Substitutions in a minibinder against an HTH gntR-type domain-containing protein

The target is an HTH gntR-type domain-containing protein.

Target sequence: MGQISENPPQQRPRTLADQVHETLCEMLLSGQLKPRDRISLRDLAERLDVSMMPVREAVSRLAASGALLVEPKRAVQVPLISAAEFEDLTEMRMLTEGQAARLAAERASPEQIEEILALAARFEDLLDSAYGTAEPVAANKDLHFALYRAAGSPVLMDVIRMLWLKAGPIINYDIGVSSLPLEEEMTRSRTHHSRSHHRQLCEALEARDAEEAALAVTEDIRVASELIRARAEEELEDSRRRLLP

Starting binder: GESKEDIAFMMIIFFLSHDSSGNGKVTAEELIEVFGFYMEEDLIRRLFESAGAERLNLKQLLEAFLRQ

Computed backbone of the complex, before any changes:
Amino acid sequence: MGQISENPPQQRPRTLADQVHETLCEMLLSGQLKPRDRISLRDLAERLDVSMMPVREAVSRLAASGALLVEPKRAVQVPLISAAEFEDLTEMRMLTEGQAARLAAERASPEQIEEILALAARFEDLLDSAYGTAEPVAANKDLHFALYRAAGSPVLMDVIRMLWLKAGPIINYDIGVSSLPLEEEMTRSRTHHSRSHHRQLCEALEARDAEEAALAVTEDIRVASELIRARAEEELEDSRRRLLP
Amino acid sequence: GESKEDIAFMMIIFFLSHDSSGNGKVTAEELIEVFGFYMEEDLIRRLFESAGAERLNLKQLLEAFLRQ
């Protein structure tokens, strides 16, 4: 009464819904979708050359995690988040992404370090040549996730990815914002600090300095978040002044 | 909570993410389409009524909203 088992270890194949889900995540992470963008399920299925069923499944997974909002008539929306939620996400990003940077400094292979350095250089080049487009946004995402992959912790990566799916559309708008004469100082400050923190990160990785790598990443996140909040507060204070006698 | 500051932050991010100048104007119906998850539709309509215009930009919306 025995059965001979010859099953090798199996990896579950990617479904069409898995593929659509990955595509939607990339669109959110790389700034192709902005807060308020509305997506019809039919338009998405046509763009991705799939039927409606895998699209509906992928969107449902993202809606369950809060990365998308589902409307009753199948339209989906990229959510807005409150200032309180943005601050909460920022604190969790500093904690988790700082730890990933620490682990990457300890664990990255020489090839992974070379990749991260190349991605940092590409981001700097795109800030010079393609500012205001989606390219620097995608390059920033590629740099950060190459770093977090080098941490060698799939569980930590899953957590960071979820935070980015919620925060990504908001943190990406100020990298893609075109410079205007009146806003030039804020834009230069954001890009100057990003370059400085990325260079600090690259030096820490080459030196295998885990604490300096973590500091570079957490300061990058903190400064970017403070600049976004300062810009929003400026608009709010201008409006309050106009209401006073 | 959904403080006035939270809603104002959302308005600011919405407008600036699509137009860095913040000068783009929307109708009440367009704003309801985006903010209906976060604000009562009646409140949105009252903002436009109190401002006296069919289309408002970020600055006009914030002023009307903060006046509430």
């Amino acid at each position: 009464m025995g059965q001979i088992s010859e099953n090798p270890p199996q990896q579950r194949p990617r479904t069409l819904a898995d593929q659509v889900h990955e595509t939607l995540c990339e669109m959110l992470l790389s700034g192709q979708l902005k807060p308020r963008d509305r997506i019809s399920l039919r338009d998405l299925a046509e763009r991705l050359d799939v039927s409606m069923m895998p699209v509906r499944e992928a969107v449902s997974r993202l809606a369950a995690s809060g990365a998308l909002l589902v409307e009753p008539k199948r339209a989906v929306q990229v959510p807005l988040i409150s200032a309180a939620e943005f601050e909460d996400l920022t604190e969790m990003r500093m904690l988790t992404e700082g730890q990933a940077a620490r682990l990457a400094a300890e664990r990255a292979s020489p090839e992974q370090i070379e990749e991260i350095l190349a991605l940092a250089a590409r981001f700097e080049d795109l800030l010079d040549s393609a500012y205001g487009t989606a390219e620097p946004v995608a390059a920033n995402k590629d740099l950060h996730f190459a770093l977090y992959r080098a941490a060698g912790s799939p569980v930590l990566m899953d957590v960071i990815r979820m935070l980015w799916l919620k925060a990504g559309p908001i943190i990406n708008y100020d990298i893609g914002v075109s410079s205007l004469p009146l806003e030039e100082e804020m834009t230069r400050s954001r890009t100057h600090h990003s370059r400085s923190h990325h260079r600090q990160l690259c030096e820490a990785l080459e030196a295998r300095d885990a604490e300096e790598a973590a500091l570079a990443v957490t300061e990058d996140i903190r400064v970017a978040s403070e600049l976004i909040r300062a810009r929003a507060e400026e608009e709010l204070e201008d409006s309050r002044r106009r209401l006073l006698p | 909570g959904e403080s006035k500051e939270d809603i104002a932050f959302m308005m600011i991010i919405f407008f600036l993410s699509h137009d860095s100048s913040g000068n783009g104007k929307v109708t009440a119906e367009e704003l309801i389409e985006v903010f209906g998850f976060y604000m009562e539709e009646d409140l949105i309509r009252r903002l436009f009524e109190s401002a006296g215009a069919e289309r408002l930009n970020l600055k006009q919306l914030l002023e009307a909203f903060l006046r509430q």

All structures and changes in binding described here are computer predictions, not laboratory measurements.

Problem: The starting binder, the first parent, receives asparagine in place of Phe37, a loop residue resting on the target's Leu69 and Glu71. How does this design fare?

Solution: The substitution is predicted to be harmless but no better, so the parent stays. Asn37 makes no lasting contact with the target, which suggests that the ring's packing is dispensable.

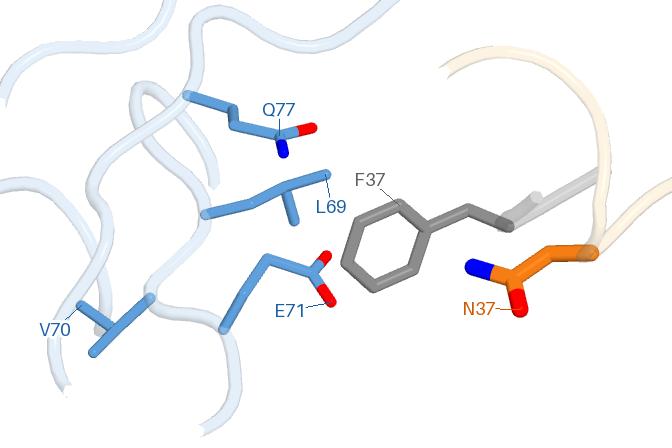
Asparagine (orange) in place of Phe37 (gray), with the target's Leu69, Glu71 and Gln77 in blue. Here and below, any dashes link polar atoms that lie close in one sampled model; the text goes by what most predictions agree on, which may be fewer bonds.

Problem: In the binder's first helix, Phe14 lies against the target's Arg36 and Leu80. What happens with isoleucine in its place?

Solution: The design underperforms in silico and is dropped. No reliable bound arrangement emerges, so contacts cannot explain the loss. Isoleucine branches close to the backbone and may fit this helical site poorly.

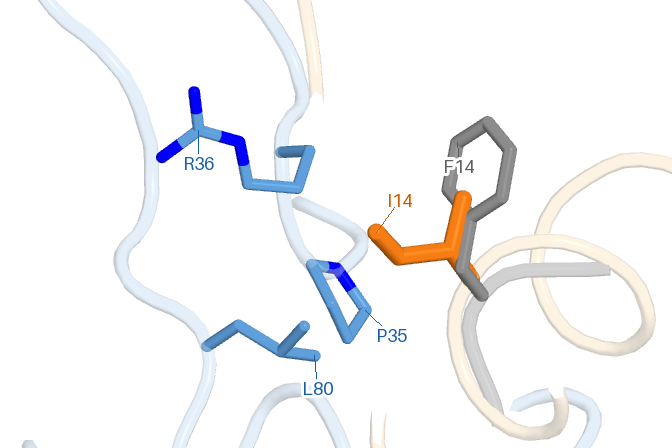
Isoleucine in place of Phe14, with target residues Pro35, Arg36 and Leu80.

Problem: Two leucines enter the first helix, in place of Phe9 and Ile13. Phe9 sits among the target's Ser82, Ala83, Phe86, Ile170 and Ala232, while Ile13 meets the target's Ile170 and Tyr173. What follows?

Solution: The pair is expected to hurt greatly and is discarded. The binder cannot be placed with confidence. Leucine is also hydrophobic, so size or shape probably matters, though neither substitution can be blamed alone.

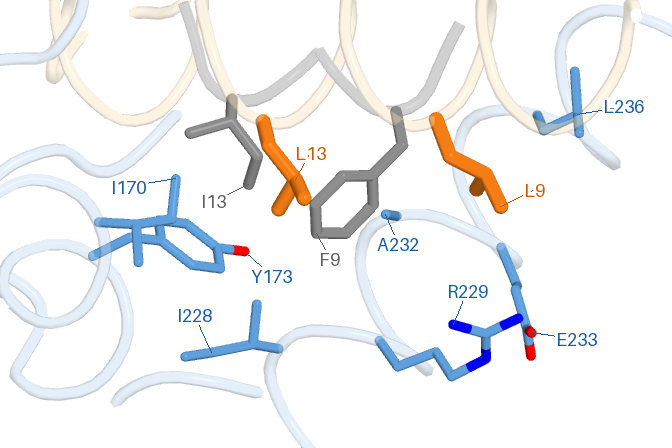
Leucines in place of Phe9 and Ile13, with target residues including Ile170, Tyr173 and Ala232.

Problem: A design has tryptophan in place of Ile12 and methionine in place of Leu62. From the first helix, Ile12 touches the target's Ala232, Glu235 and Leu236; from the fourth, Leu62 touches the target's Ser239. How does it compare?

Solution: It underperforms the parent in silico and is set aside. Trp12 reaches the target's Arg231, Ala232 and Glu235 but not Leu236, while Met62 keeps the Ser239 contact. The bulky ring may suit this target helix less well, but the two effects cannot be separated.

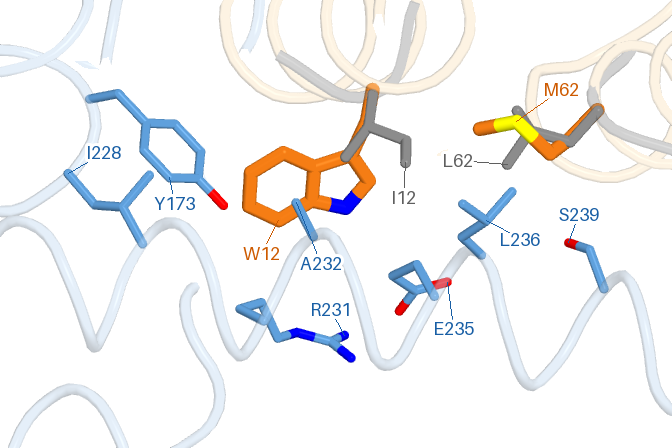
Tryptophan in place of Ile12 and methionine in place of Leu62, with the target's Arg231, Ala232, Glu235, Leu236 and Ser239.

Problem: Lys59, in the binder's fourth helix, leans on the target's Arg242, bringing two positive charges close. What does glutamine in its place do?

Solution: It is expected to make little difference, and lysine stays. Gln59 still lies against Arg242, so the repulsion it removes probably costs little.

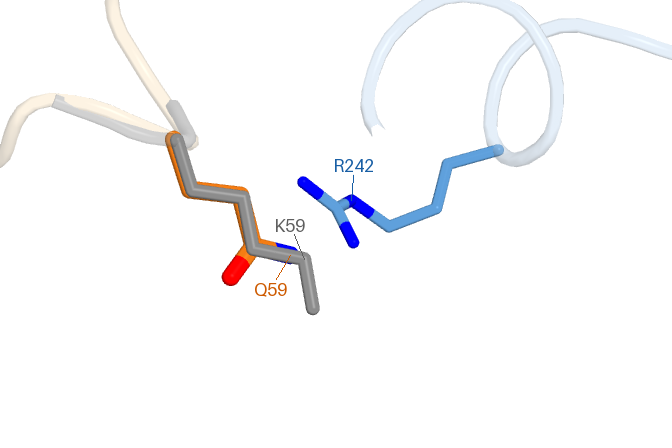
Glutamine in place of Lys59, with the target's Arg242.

Problem: What is the effect of alanine in place of Phe14, the first-helix residue that meets the target's Arg36 and Leu80?

Solution: This substitution is predicted to be helpful, and the design becomes the parent. Ala14 keeps both contacts and adds a backbone hydrogen bond to Arg36. The binder's Ile13 now reaches the target's Pro35, and its His18 reaches the target's Arg36 and Asp37. Small and helix-friendly, alanine may let the helix settle in a way that neither phenylalanine nor branched isoleucine allows.

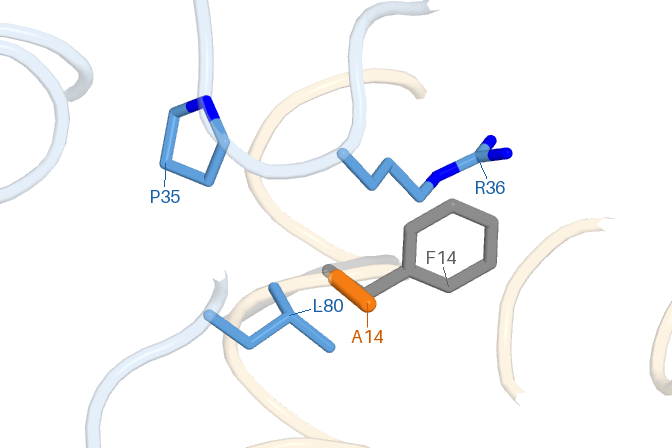
Alanine in place of Phe14, with target residues Pro35, Arg36 and Leu80.

Problem: The Ala14 parent receives tryptophan in place of Phe9 and glycine in place of Ser20. Phe9 occupies the patch around the target's Phe86 and Ala232, and loop residue Ser20 hydrogen-bonds to the target's Glu183. What results?

Solution: The design outperforms its parent in silico, and both substitutions carry forward. Trp9 retains most of the old packing, trades the target's Ile170 for Arg229, and hydrogen-bonds to the target backbone at Ile81. Gly20 only grazes the target, but its neighbor Ser21 gains contact with the target's Leu180. A larger ring bearing a hydrogen-bond donor could explain the gain, as could a more flexible loop.

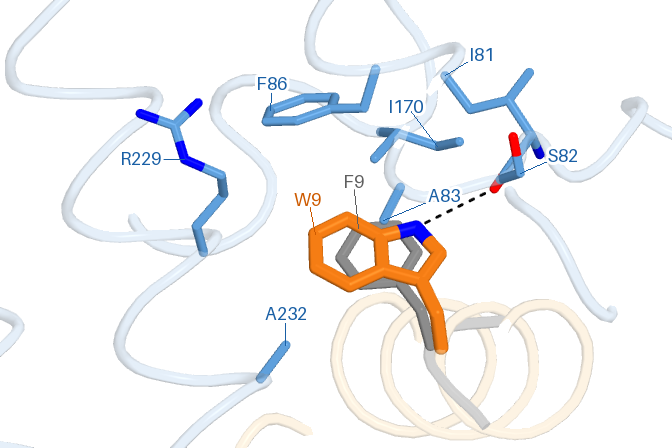
Tryptophan in place of Phe9, with target residues including Ile81, Phe86, Arg229 and Ala232.

Problem: Consider serine in place of Trp9, with glutamate in place of Val26. Trp9 has the contacts just described, while Val26, in a binder loop, brushes the target's Arg36. How does the pair fare?

Solution: It is predicted to be very harmful and is not kept. No dependable complex is obtained. Losing the large ring is a plausible cause, although the new charge at position 26 could also disturb the binder's fold.

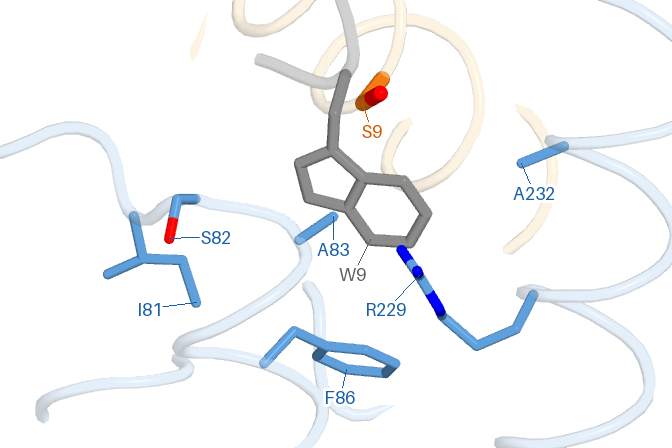
Serine in place of Trp9, with target residues including Ile81, Phe86, Arg229 and Ala232.

Problem: What comes of glutamate in place of Phe37, the binder loop residue on the target's Leu69 and Glu71?

Solution: The substitution is expected to hurt, so phenylalanine remains. Glu37 finds no stable partner, and the binder's Ala14 loses the target's Leu80. Since neutral asparagine is tolerated here in an earlier parent, the likely trouble is negative charge near the target's Glu71.

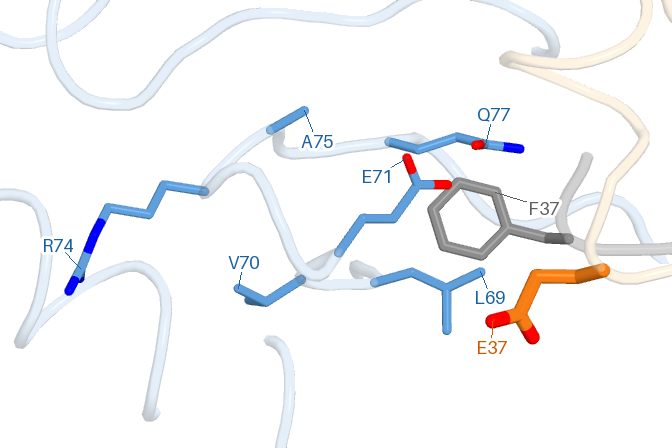
Glutamate in place of Phe37, with target residues including Leu69, Glu71 and Arg74.

Problem: The fourth helix receives serine in place of Leu62, which rests on the target's Ser239. What is the outcome?

Solution: In silico, the design underperforms by a wide margin and is rejected. Ser62 hardly reaches Ser239. Despite some new contacts elsewhere, the binder loses Trp9's hydrogen bond and a salt bridge from Lys59 to the target's Glu235. Leucine's hydrophobic bulk may hold the binder's helices in position.

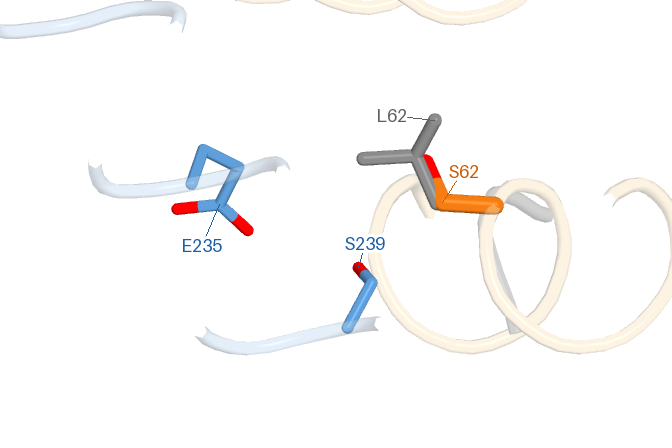
Serine in place of Leu62, with the target's Glu235 and Ser239.

Problem: Glu33, in the binder's second helix, lies against the target's Arg38 and forms a salt bridge with it. What about tryptophan in its place?

Solution: The substitution is predicted to be neutral, and the parent stands. Trp33 contacts the target's Arg38 and Ala75, perhaps making up for the lost charge pair with a broader surface.

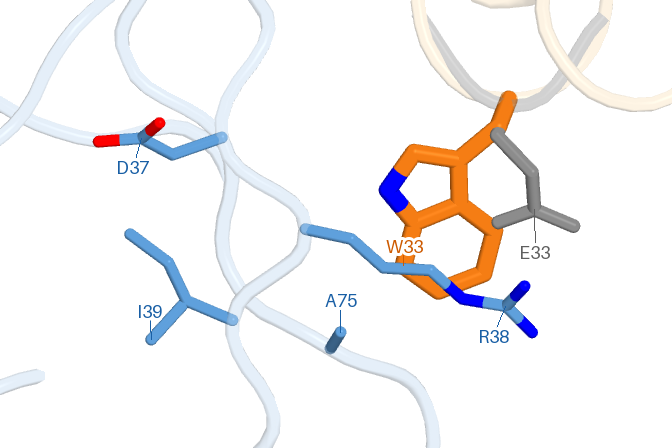
Tryptophan in place of Glu33, with target residues including Arg38 and Ala75.

Problem: A design carries methionine in place of Asp19, a loop residue that just skims the target's Val177. How does it compare?

Solution: This is expected to hurt severely, and aspartate is retained. Met19 makes only glancing contact with the target's Arg36 and Ser179. The binder's Ala14, Ser17 and Ser21 lose their packing against the target's Arg36, Tyr173 and Leu180, respectively. Aspartate often stabilizes turns, so it may shape this loop for its neighbors.

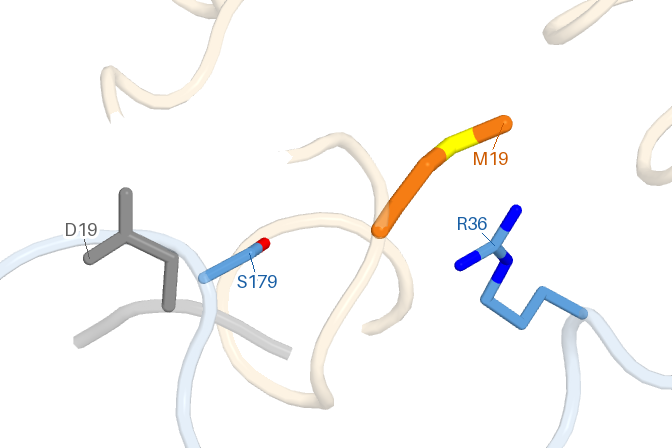
Methionine in place of Asp19, with the old binder overlaid on the new pose, beside the target's Arg36 and Ser179.

Problem: Glu2, in the binder's opening loop, has no consistent contact with the target. What does tyrosine in its place do?

Solution: It is expected to help, and this design becomes the parent. Tyr2 lies against the target's Ser82 and Glu85 and hydrogen-bonds to the latter. Although binder residues 33 and 34 each lose a contact, tyrosine probably extends the interface onto an acidic spot that glutamate would suit poorly.

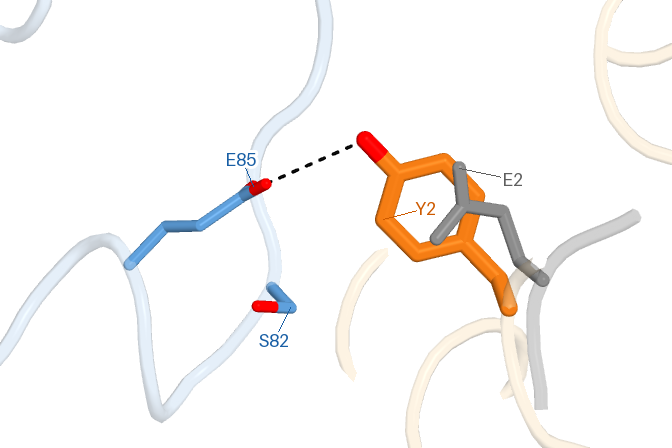
Tyrosine in place of Glu2, with the target's Ser82 and Glu85.

Problem: The Tyr2 parent receives proline in place of His18 and glutamate in place of Val34. The old residues, in the first and second helices, both touch the target's Arg36. What happens?

Solution: Together they are predicted to be highly harmful, and neither is kept. Pro18 meets the target's Ser178, while Glu34 forms a salt bridge with the target's Arg36 and a backbone hydrogen bond to its Gln77. The binder loses Tyr2's hydrogen bond and packing by Ser17 and Ser21. Proline may distort the helix end, but its effect is not isolated.

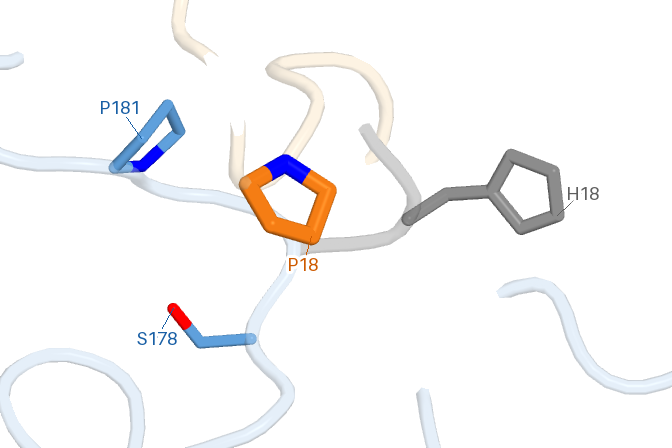
Proline in place of His18, with the old binder overlaid on the new pose, beside the target's Ser178 and Pro181.

Problem: The binder's loop residue Tyr38 rests on the target's Leu80 and hydrogen-bonds to its backbone. How does valine fare in its place?

Solution: The design underperforms in silico, so tyrosine stays. Val38 scarcely reaches Leu80, and the binder's Ala14 loses that contact too, although Val34 gains it. Valine is probably too short, and it has no hydroxyl to make the hydrogen bond.

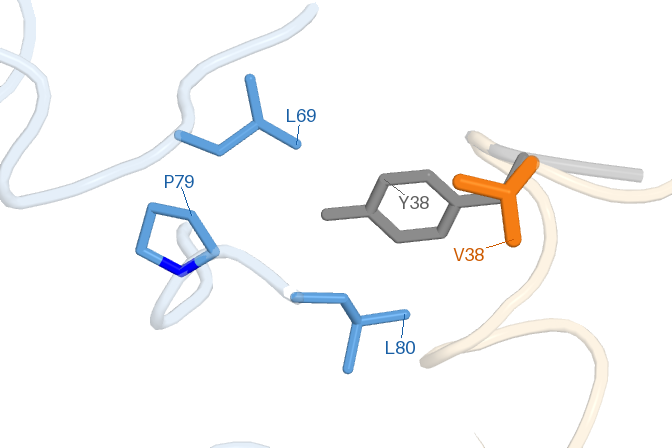
Valine in place of Tyr38, with the target's Leu69, Pro79 and Leu80.

The best design overall has tyrosine in place of Glu2, tryptophan in place of Phe9, alanine in place of Phe14 and glycine in place of Ser20. It far outperforms the starting binder in silico, with a confidently predicted interface.

Best design: GYSKEDIAWMMIIAFLSHDGSGNGKVTAEELIEVFGFYMEEDLIRRLFESAGAERLNLKQLLEAFLRQ

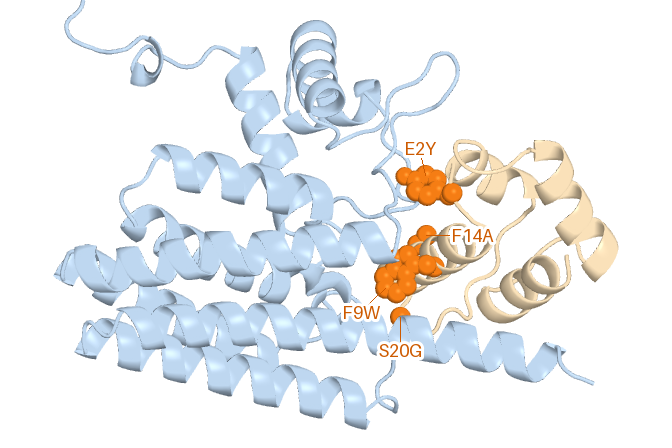
The whole complex, with the target pale blue, the binder pale orange and side chains that differ from the start as orange spheres.

The predictions favor a binder whose first helix carries much of the interface: a large aromatic at position 9 beside the target's Phe86, isoleucines at 12 and 13, and a small alanine at 14 against the target's Arg36 and Leu80. The preferences at 9, 12 and 13, like that for glycine at 20, rest on paired substitutions. Tyrosines at binder positions 2 and 38 combine packing with hydrogen bonds, to the target's Glu85 and the backbone of its Leu80. The binder's Leu62 and Asp19 appear to matter more than their modest contacts suggest, whereas positions 33 and 59 each tolerate the alternative tried.

The predictions disfavor isoleucine at binder position 14, methionine at 19, negative charge at 37 and short side chains at 38 or 62. Less certainly, they also argue against losing the ring at 9 or placing proline at 18.